Scientist: One glutamate stands out on a strand of this target, with several residues of our nanobody's CDR3 loop gathered around it. The target is a T9SS C-terminal target domain-containing protein from a Chlorobiota bacterium.

Its sequence is: MKGLLRIEVPEGLVIKDTELLNLEGRQVKRFKKGLTVLKVSDIPASPYVLRINTSEGVFTEKVVVE

The starting nanobody is: QVQLQESGGGLVQAGGSLRLSCAASGRTSRIFYIGWFRQAPGKEREFVATVDVSDGSTVYADFVKGRFTLSRDNAKNMVYLQMNSLKPEDTAVYYCGASIIRLGGRSEESYKYWGQGTQVTVSS

Predicted starting complex, target first:
């Protein structure tokens, strides 16, 4: 999973934006509407929180950038 | 809509076993994970185990290792949590959840649908 984070969503769910946050909650990168393959090769290796704002609510998940 | 119903909770002595069941119904085609979380009084809901419905792979919380086994019956849309070697600290309300986002399946905030919970009480 080096350099890429992958999200899968069901048909009809719209990704409005996606943010990569550090563990202090500060945004380190924001991704365009609709992206499901997220380039993070420019991001220091560490744990982060991925925040996905969608047509059906906000989803978060801890992720590790390696 | 997805509906989830837990069953199988109860009172058991330490060292005993219980099998929890989660029945999923409704529009289940959107589900990527069906998982179990638990919440003890005064504590946050914590991840227990989850299964990826596409390939059957399972992930367990570290505290579960070796004691709980997650399985599923695709024909019945059922997920089971077999809990062995139970300890008083396993006492909690156990919740079944369904996630429609494939990413990690460990964060409760990625689960959109929840059952009402089933109580597990382990006496010493």
């Amino acid at each position: 999973m080096k350099g890429l984070l992958r999200i899968e969503v069901p048909e009809g769910l719209v990704i409005k934006d996606t943010e990569l946050l550090n563990l202090e909650g500060r945004q380190v990168k924001r991704f365009k509407k609709g992206l499901t393959v997220l380039k993070v090769s420019d991001i220091p290796a560490s744990p982060y929180v991925l925040r996905i704002n969608t047509s059906e609510g906000v989803f978060t998940e801890k992720v590790v950038v390696e | 809509q997805v509906q989830l119903q837990e069953s199988g909770g109860g009172l058991v002595q330490a060292g005993g076993s219980l099998r929890l069941s989660c029945a999923a119904s409704g529009r289940t085609s959107r589900i990527f994970y069906i998982g179990w979380f638990r919440q003890a009084p005064g504590k946050e809901r914590e991840f227990v185990a989850t299964v990826d419905v596409s390939d059957g792979s399972t992930v367990y919380a570290d505290f579960v290792k070796g004691r709980f086994t997650l399985s599923r019956d695709n024909a019945k849309n059922m997920v089971y949590l077999q809990m062995n070697s139970l300890k008083p600290e396993d006492t909690a309300v156990y919740y079944c959840g369904a996630s429609i986002i494939r990413l990690g399946g460990r964060s409760e905030e990625s689960y959109k649908y929840w059952g009402q919970g089933t109580q597990v009480t382990v006496s010493s």

How do they meet?

Colleague: Every structure and binding effect here is a computed prediction, with no experimental measurement behind it. Numbering runs sequentially along each chain, without an antibody scheme. That glutamate is the target's E61, which hydrogen-bonds with the binder's G105, R106, S107 and S110. Nearby, the binder's I100, I101 and L103 rest on largely hydrophobic surface, and its R102 pairs with target E8. From CDR1, R30 and F32 reach target E56 and the E8 to P10 loop.

Scientist: What does R102→F do in CDR3?

Colleague: Predicted binding is much weaker. The arginine lies against target E8, forming a salt bridge and a backbone hydrogen bond with it. Phenylalanine cannot supply the charge, which may be why the mutant has no reliable pose.

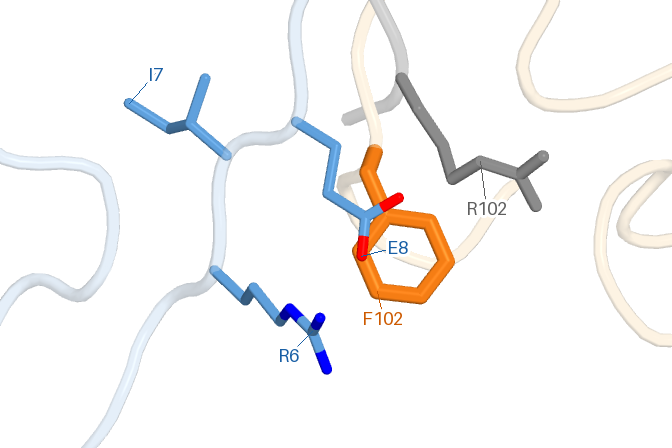
R102→F near target R6, I7 and E8, with the old side chain gray, the new one orange and target residues blue. Here and below, any dashes link polar atoms that lie close in one sampled model; the description keeps to bonds found in a majority of the models.

Scientist: And S110→Y, further along that loop?

Colleague: That also makes predicted binding much weaker. Serine hydrogen-bonds to target E61, whereas the tyrosine mutant cannot be placed with confidence. Both have a hydroxyl, but tyrosine's sits beyond a bulky ring, probably too far out for the same bond.

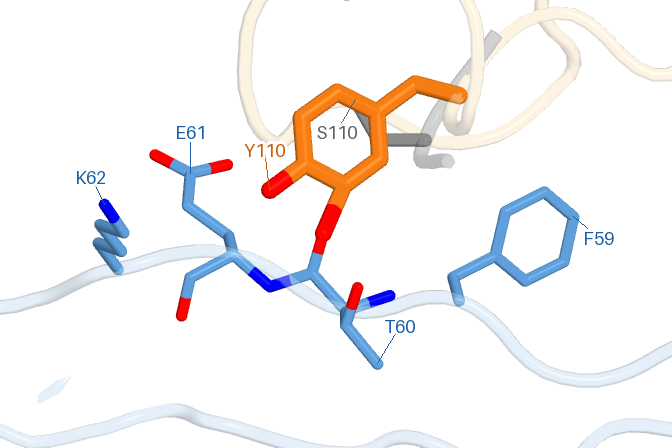
S110→Y with target F59, T60, E61 and K62.

Scientist: What about giving the binder's G105 a side chain, with G105→E?

Colleague: Predicted binding is weaker. Glycine bonds to target E61 through its backbone, and no dependable pose emerges with glutamate. Two neighboring acids could repel, or the loop may need glycine's flexibility.

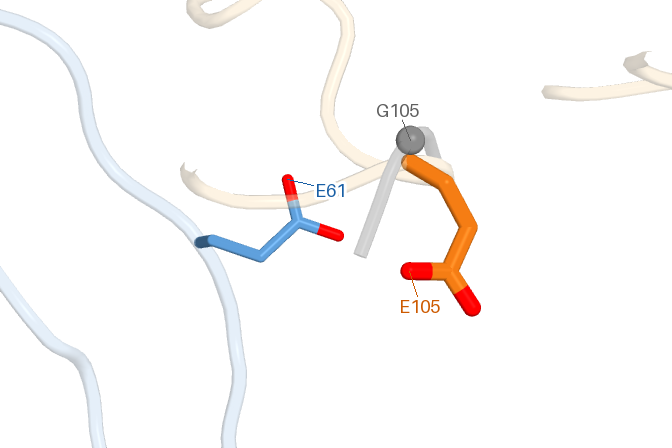
G105→E laid onto the parent's pose, beside target E61.

Scientist: Suppose the side chain is uncharged, as in G105→I?

Colleague: Again predicted binding comes out weaker. The pose is uncertain, so I can't say whether the backbone bond to target E61 survives. Since isoleucine is neutral, limited room or a constrained backbone would explain both mutants better than charge alone.

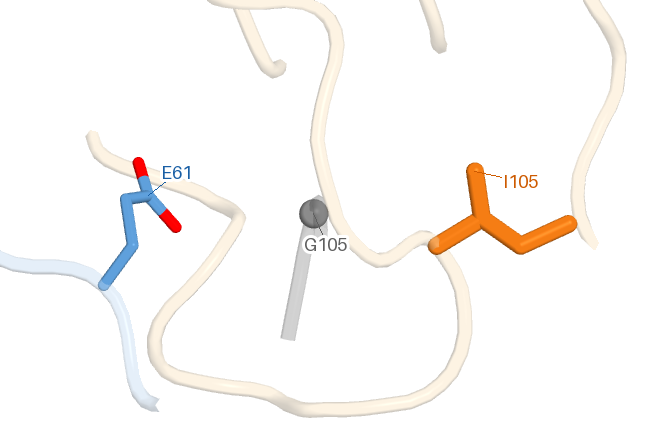
G105→I beside target E61.

Scientist: How does L103→V fare in CDR3?

Colleague: It gives stronger predicted binding. Leucine touches target L50, E61 and V63, while valine keeps E61 and trades the other two for I52. The shorter hydrophobic side chain may seat the loop more comfortably against these strands. V103 becomes part of the parent sequence.

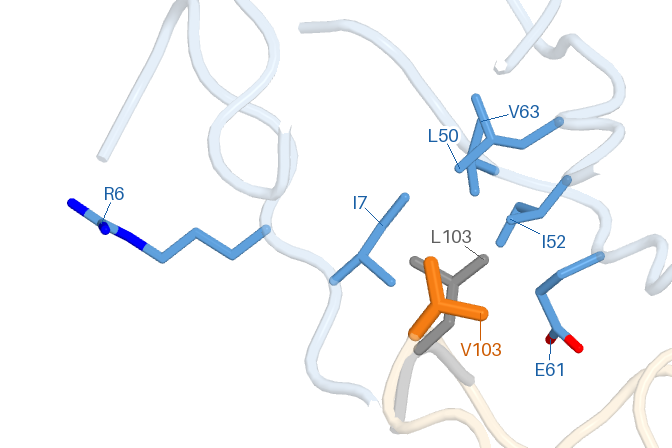
L103→V among target R6, I7, L50, I52, E61 and V63.

Scientist: Next door on the binder, what happens with G104→Y?

Colleague: Predicted binding is weaker than for the new parent. Glycine only grazes target E61. Tyrosine lies against target R6, bonds to its backbone and hydrogen-bonds to E8. The binder also gains a salt bridge from R27 to target E56 and a bond from S110 to target T60. However, its I100 and I101 leave target L13, and its R102 stops packing against E8. The new contacts apparently don't repay those losses.

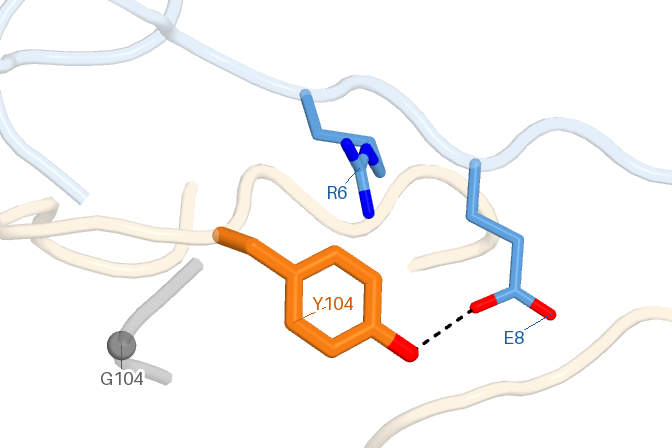
G104→Y with target R6 and E8, the old binder laid onto the new pose.

Scientist: And a positive charge there, G104→R?

Colleague: This mutant's predicted binding is weaker too. Arginine rests against target E61 without a salt bridge, and the binder's S107 loses its hydrogen bond to the backbone of target K62. Both large replacements seem to disturb contacts elsewhere in the loop.

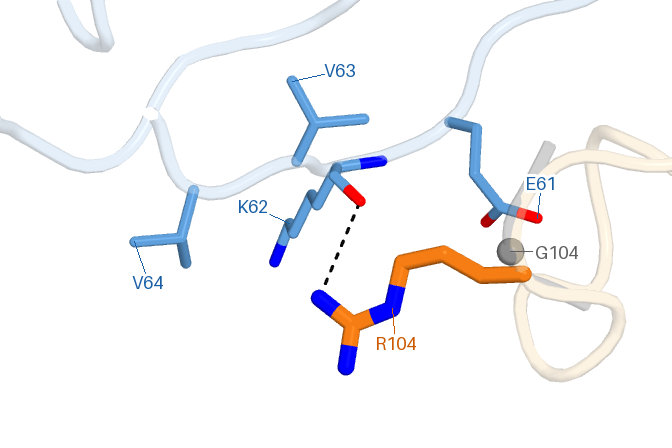
G104→R with target E61, K62, V63 and V64.

Scientist: I101→M keeps that CDR3 position hydrophobic. What comes of it?

Colleague: Much weaker predicted binding. Isoleucine nestles among target V9, L13 and F59, but methionine yields no trustworthy pose. I infer that this patch prefers a compact, branched shape to a long, flexible one.

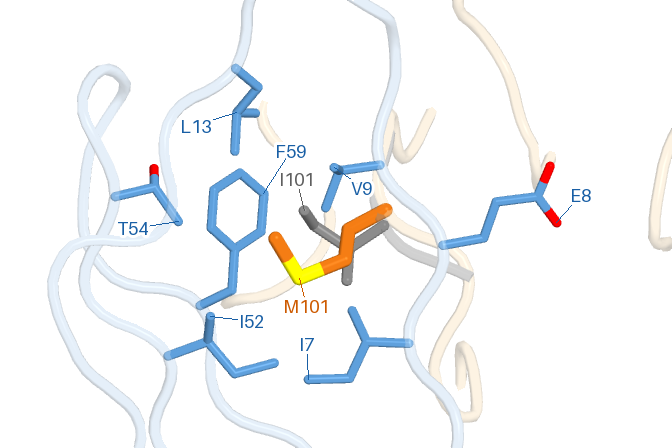
I101→M among target I7, E8, V9, L13, I52, T54 and F59.

Scientist: What about E108→A, also in CDR3?

Colleague: Predicted binding becomes much stronger. Neither residue touches the target consistently, and the binder's I100 even loses contact with target F59, so the contacts don't explain it. Removing a negative charge may help against a site bearing E8, E56 and E61, or alanine may favor the loop's bound shape. The parent sequence now carries both V103 and A108.

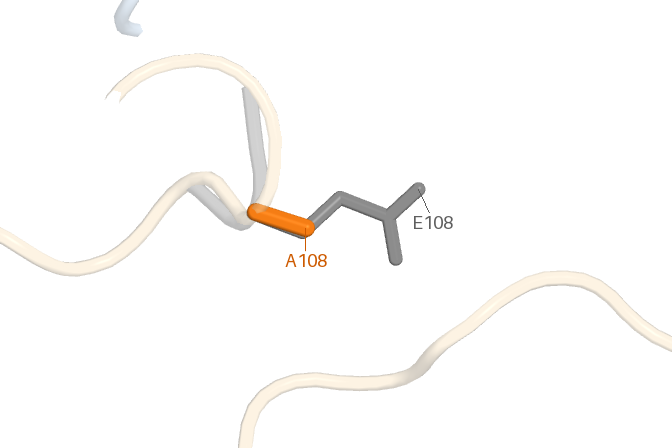
E108→A, with no target residue close enough to be drawn.

Scientist: Over in CDR1, what does F32→L do?

Colleague: It leaves predicted binding far weaker. The phenylalanine ring covers target E8 and V9, and with leucine the complex has no well-defined arrangement. A smaller side chain without the flat face probably covers that stretch poorly.

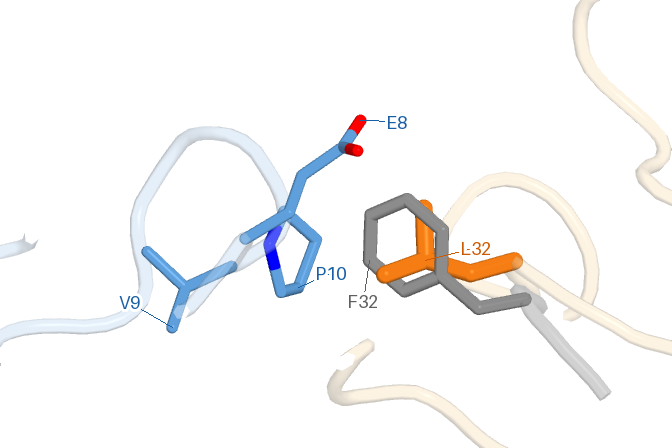
F32→L beside target E8, V9 and P10.

Scientist: And a larger ring, F32→W?

Colleague: Here too, predicted binding is far weaker. Tryptophan keeps target E8 but misses V9. The binder's I100 shifts from target L13 to P10, while its S107 and K112 lose hydrogen bonds to target E61 and E56 respectively. Taken with leucine, this suggests a close fit to phenylalanine's size and shape.

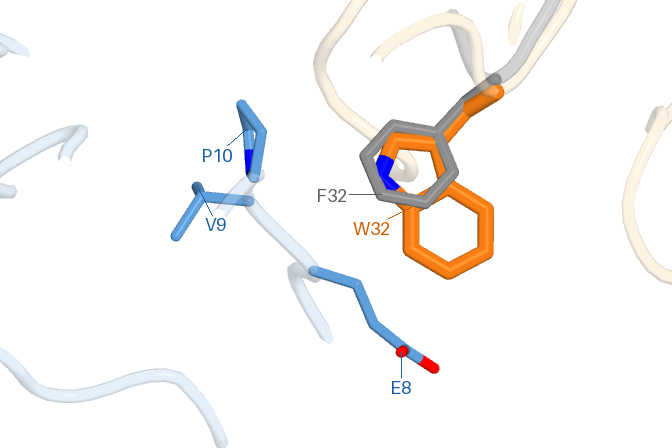
F32→W beside target E8, V9 and P10.

Scientist: E109→I removes another CDR3 acid. How does that go?

Colleague: Predicted binding turns much weaker. The glutamate makes a backbone-to-backbone hydrogen bond with target T60, whereas isoleucine merely brushes E61. The binder's I101 loses target L13, its V103 loses I52, and its G105 loses the bond to E61. New contacts from binder I100, G104 and S110 don't compensate. The loop appears to reseat, so a side chain can matter even where the backbone makes the contact.

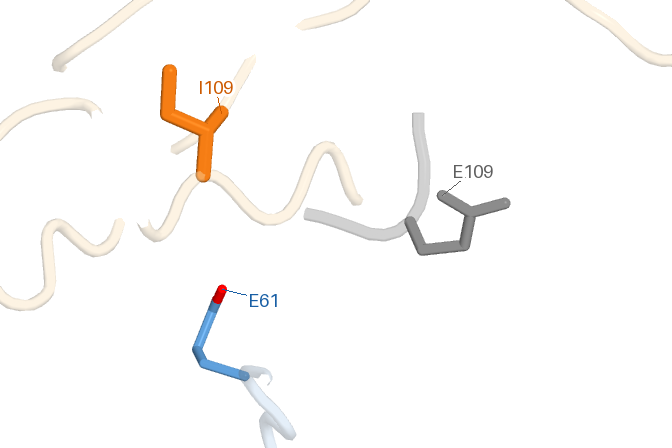
E109→I near target E61, the old binder laid onto the new pose.

Scientist: What does G105→Y do in the current parent?

Colleague: Its predicted binding is much weaker. Tyrosine retains the backbone bond to target E61, but the binder's V103 and S107 stop packing against that glutamate, and S107 loses a hydrogen bond to it. Binder I100 gains target F59 and S110 gains a bond to T60, evidently too little in return. All three replacements fit the idea that a side chain here distorts the loop around E61.

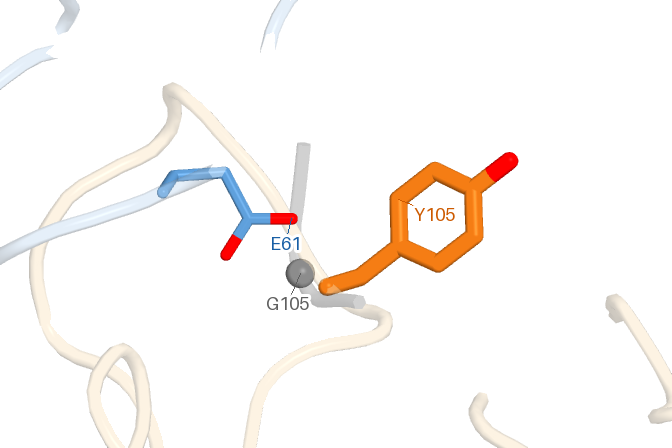
G105→Y beside target E61.

Scientist: And V103→R in the binder?

Colleague: The result is far weaker predicted binding. Valine sits against target I52 and E61, and arginine produces no convincing pose. Although E61 offers an opposite charge, a long, charged side chain probably fits badly beside target L50, I52 and V63.

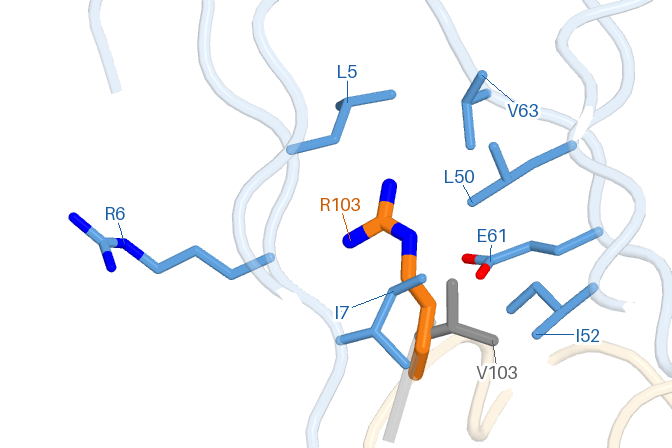
V103→R among target L5, R6, I7, L50, I52, E61 and V63.

Scientist: What if the binder's charge at 102 is reversed, with R102→E?

Colleague: Predicted binding is much weaker, and the pose is unresolved. Where arginine forms a salt bridge with target E8, glutamate would present a like charge. Together with the phenylalanine mutant, that points to a need for the positive partner.

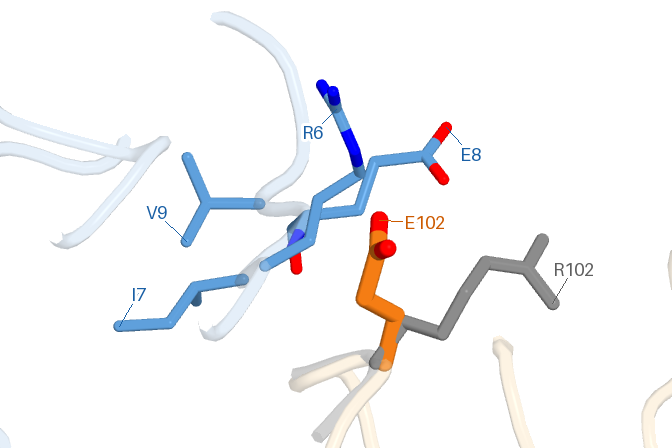
R102→E laid onto the parent's pose, with target R6, I7, E8 and V9.

Scientist: How about R106→K in the same loop?

Colleague: Predicted binding is essentially unchanged. Both residues hydrogen-bond to target E61 through the backbone, and both are positive, which plausibly makes them interchangeable. The parent sequence keeps its arginine.

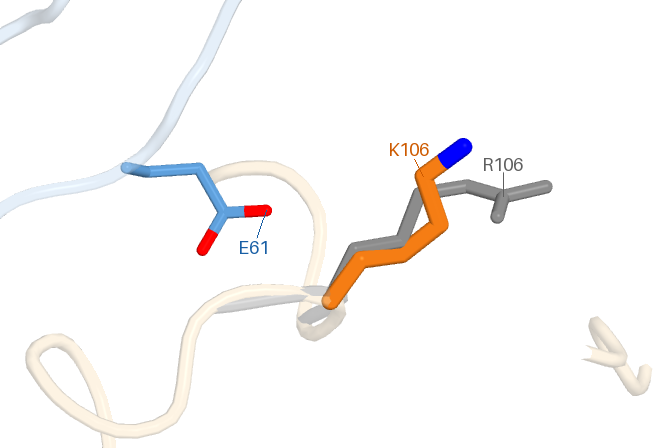
R106→K beside target E61.

Scientist: Which design comes out best overall?

Colleague: The one combining L103→V and E108→A. Its predicted binding is much stronger than the starting nanobody's, and its interface is modelled with confidence.

Its sequence is: QVQLQESGGGLVQAGGSLRLSCAASGRTSRIFYIGWFRQAPGKEREFVATVDVSDGSTVYADFVKGRFTLSRDNAKNMVYLQMNSLKPEDTAVYYCGASIIRVGGRSAESYKYWGQGTQVTVSS

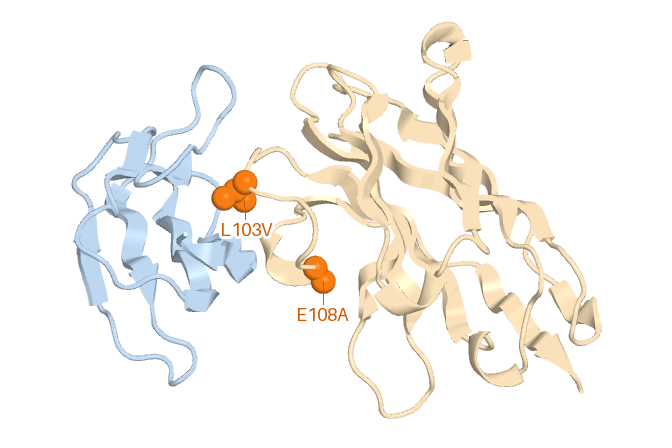
The final complex, with the target pale blue, the binder pale orange and the side chains that differ from the start as orange spheres.

Scientist: So what does this target want from a binder?

Colleague: The predictions favor a CDR3 that surrounds target E61 with hydrogen bonds, from the backbone at 105 to 107 and small serines at 107 and 110, while E109 and S110 pair with the backbone of target T60. They favor glycines at binder positions 104 and 105, alanine over glutamate at 108, and either arginine or lysine at 106.

Target E8 is best served by the binder's R102, and target E56 forms salt bridges with binder R30 and K112, though neither is varied here. The hydrophobic contacts call for particular shapes: binder I101 against target V9, L13 and F59, V103 against I52, and F32 across E8 and V9. The changes to avoid are added bulk around target E61, loss of the positive charge facing E8, and swaps that gain new contacts by displacing these.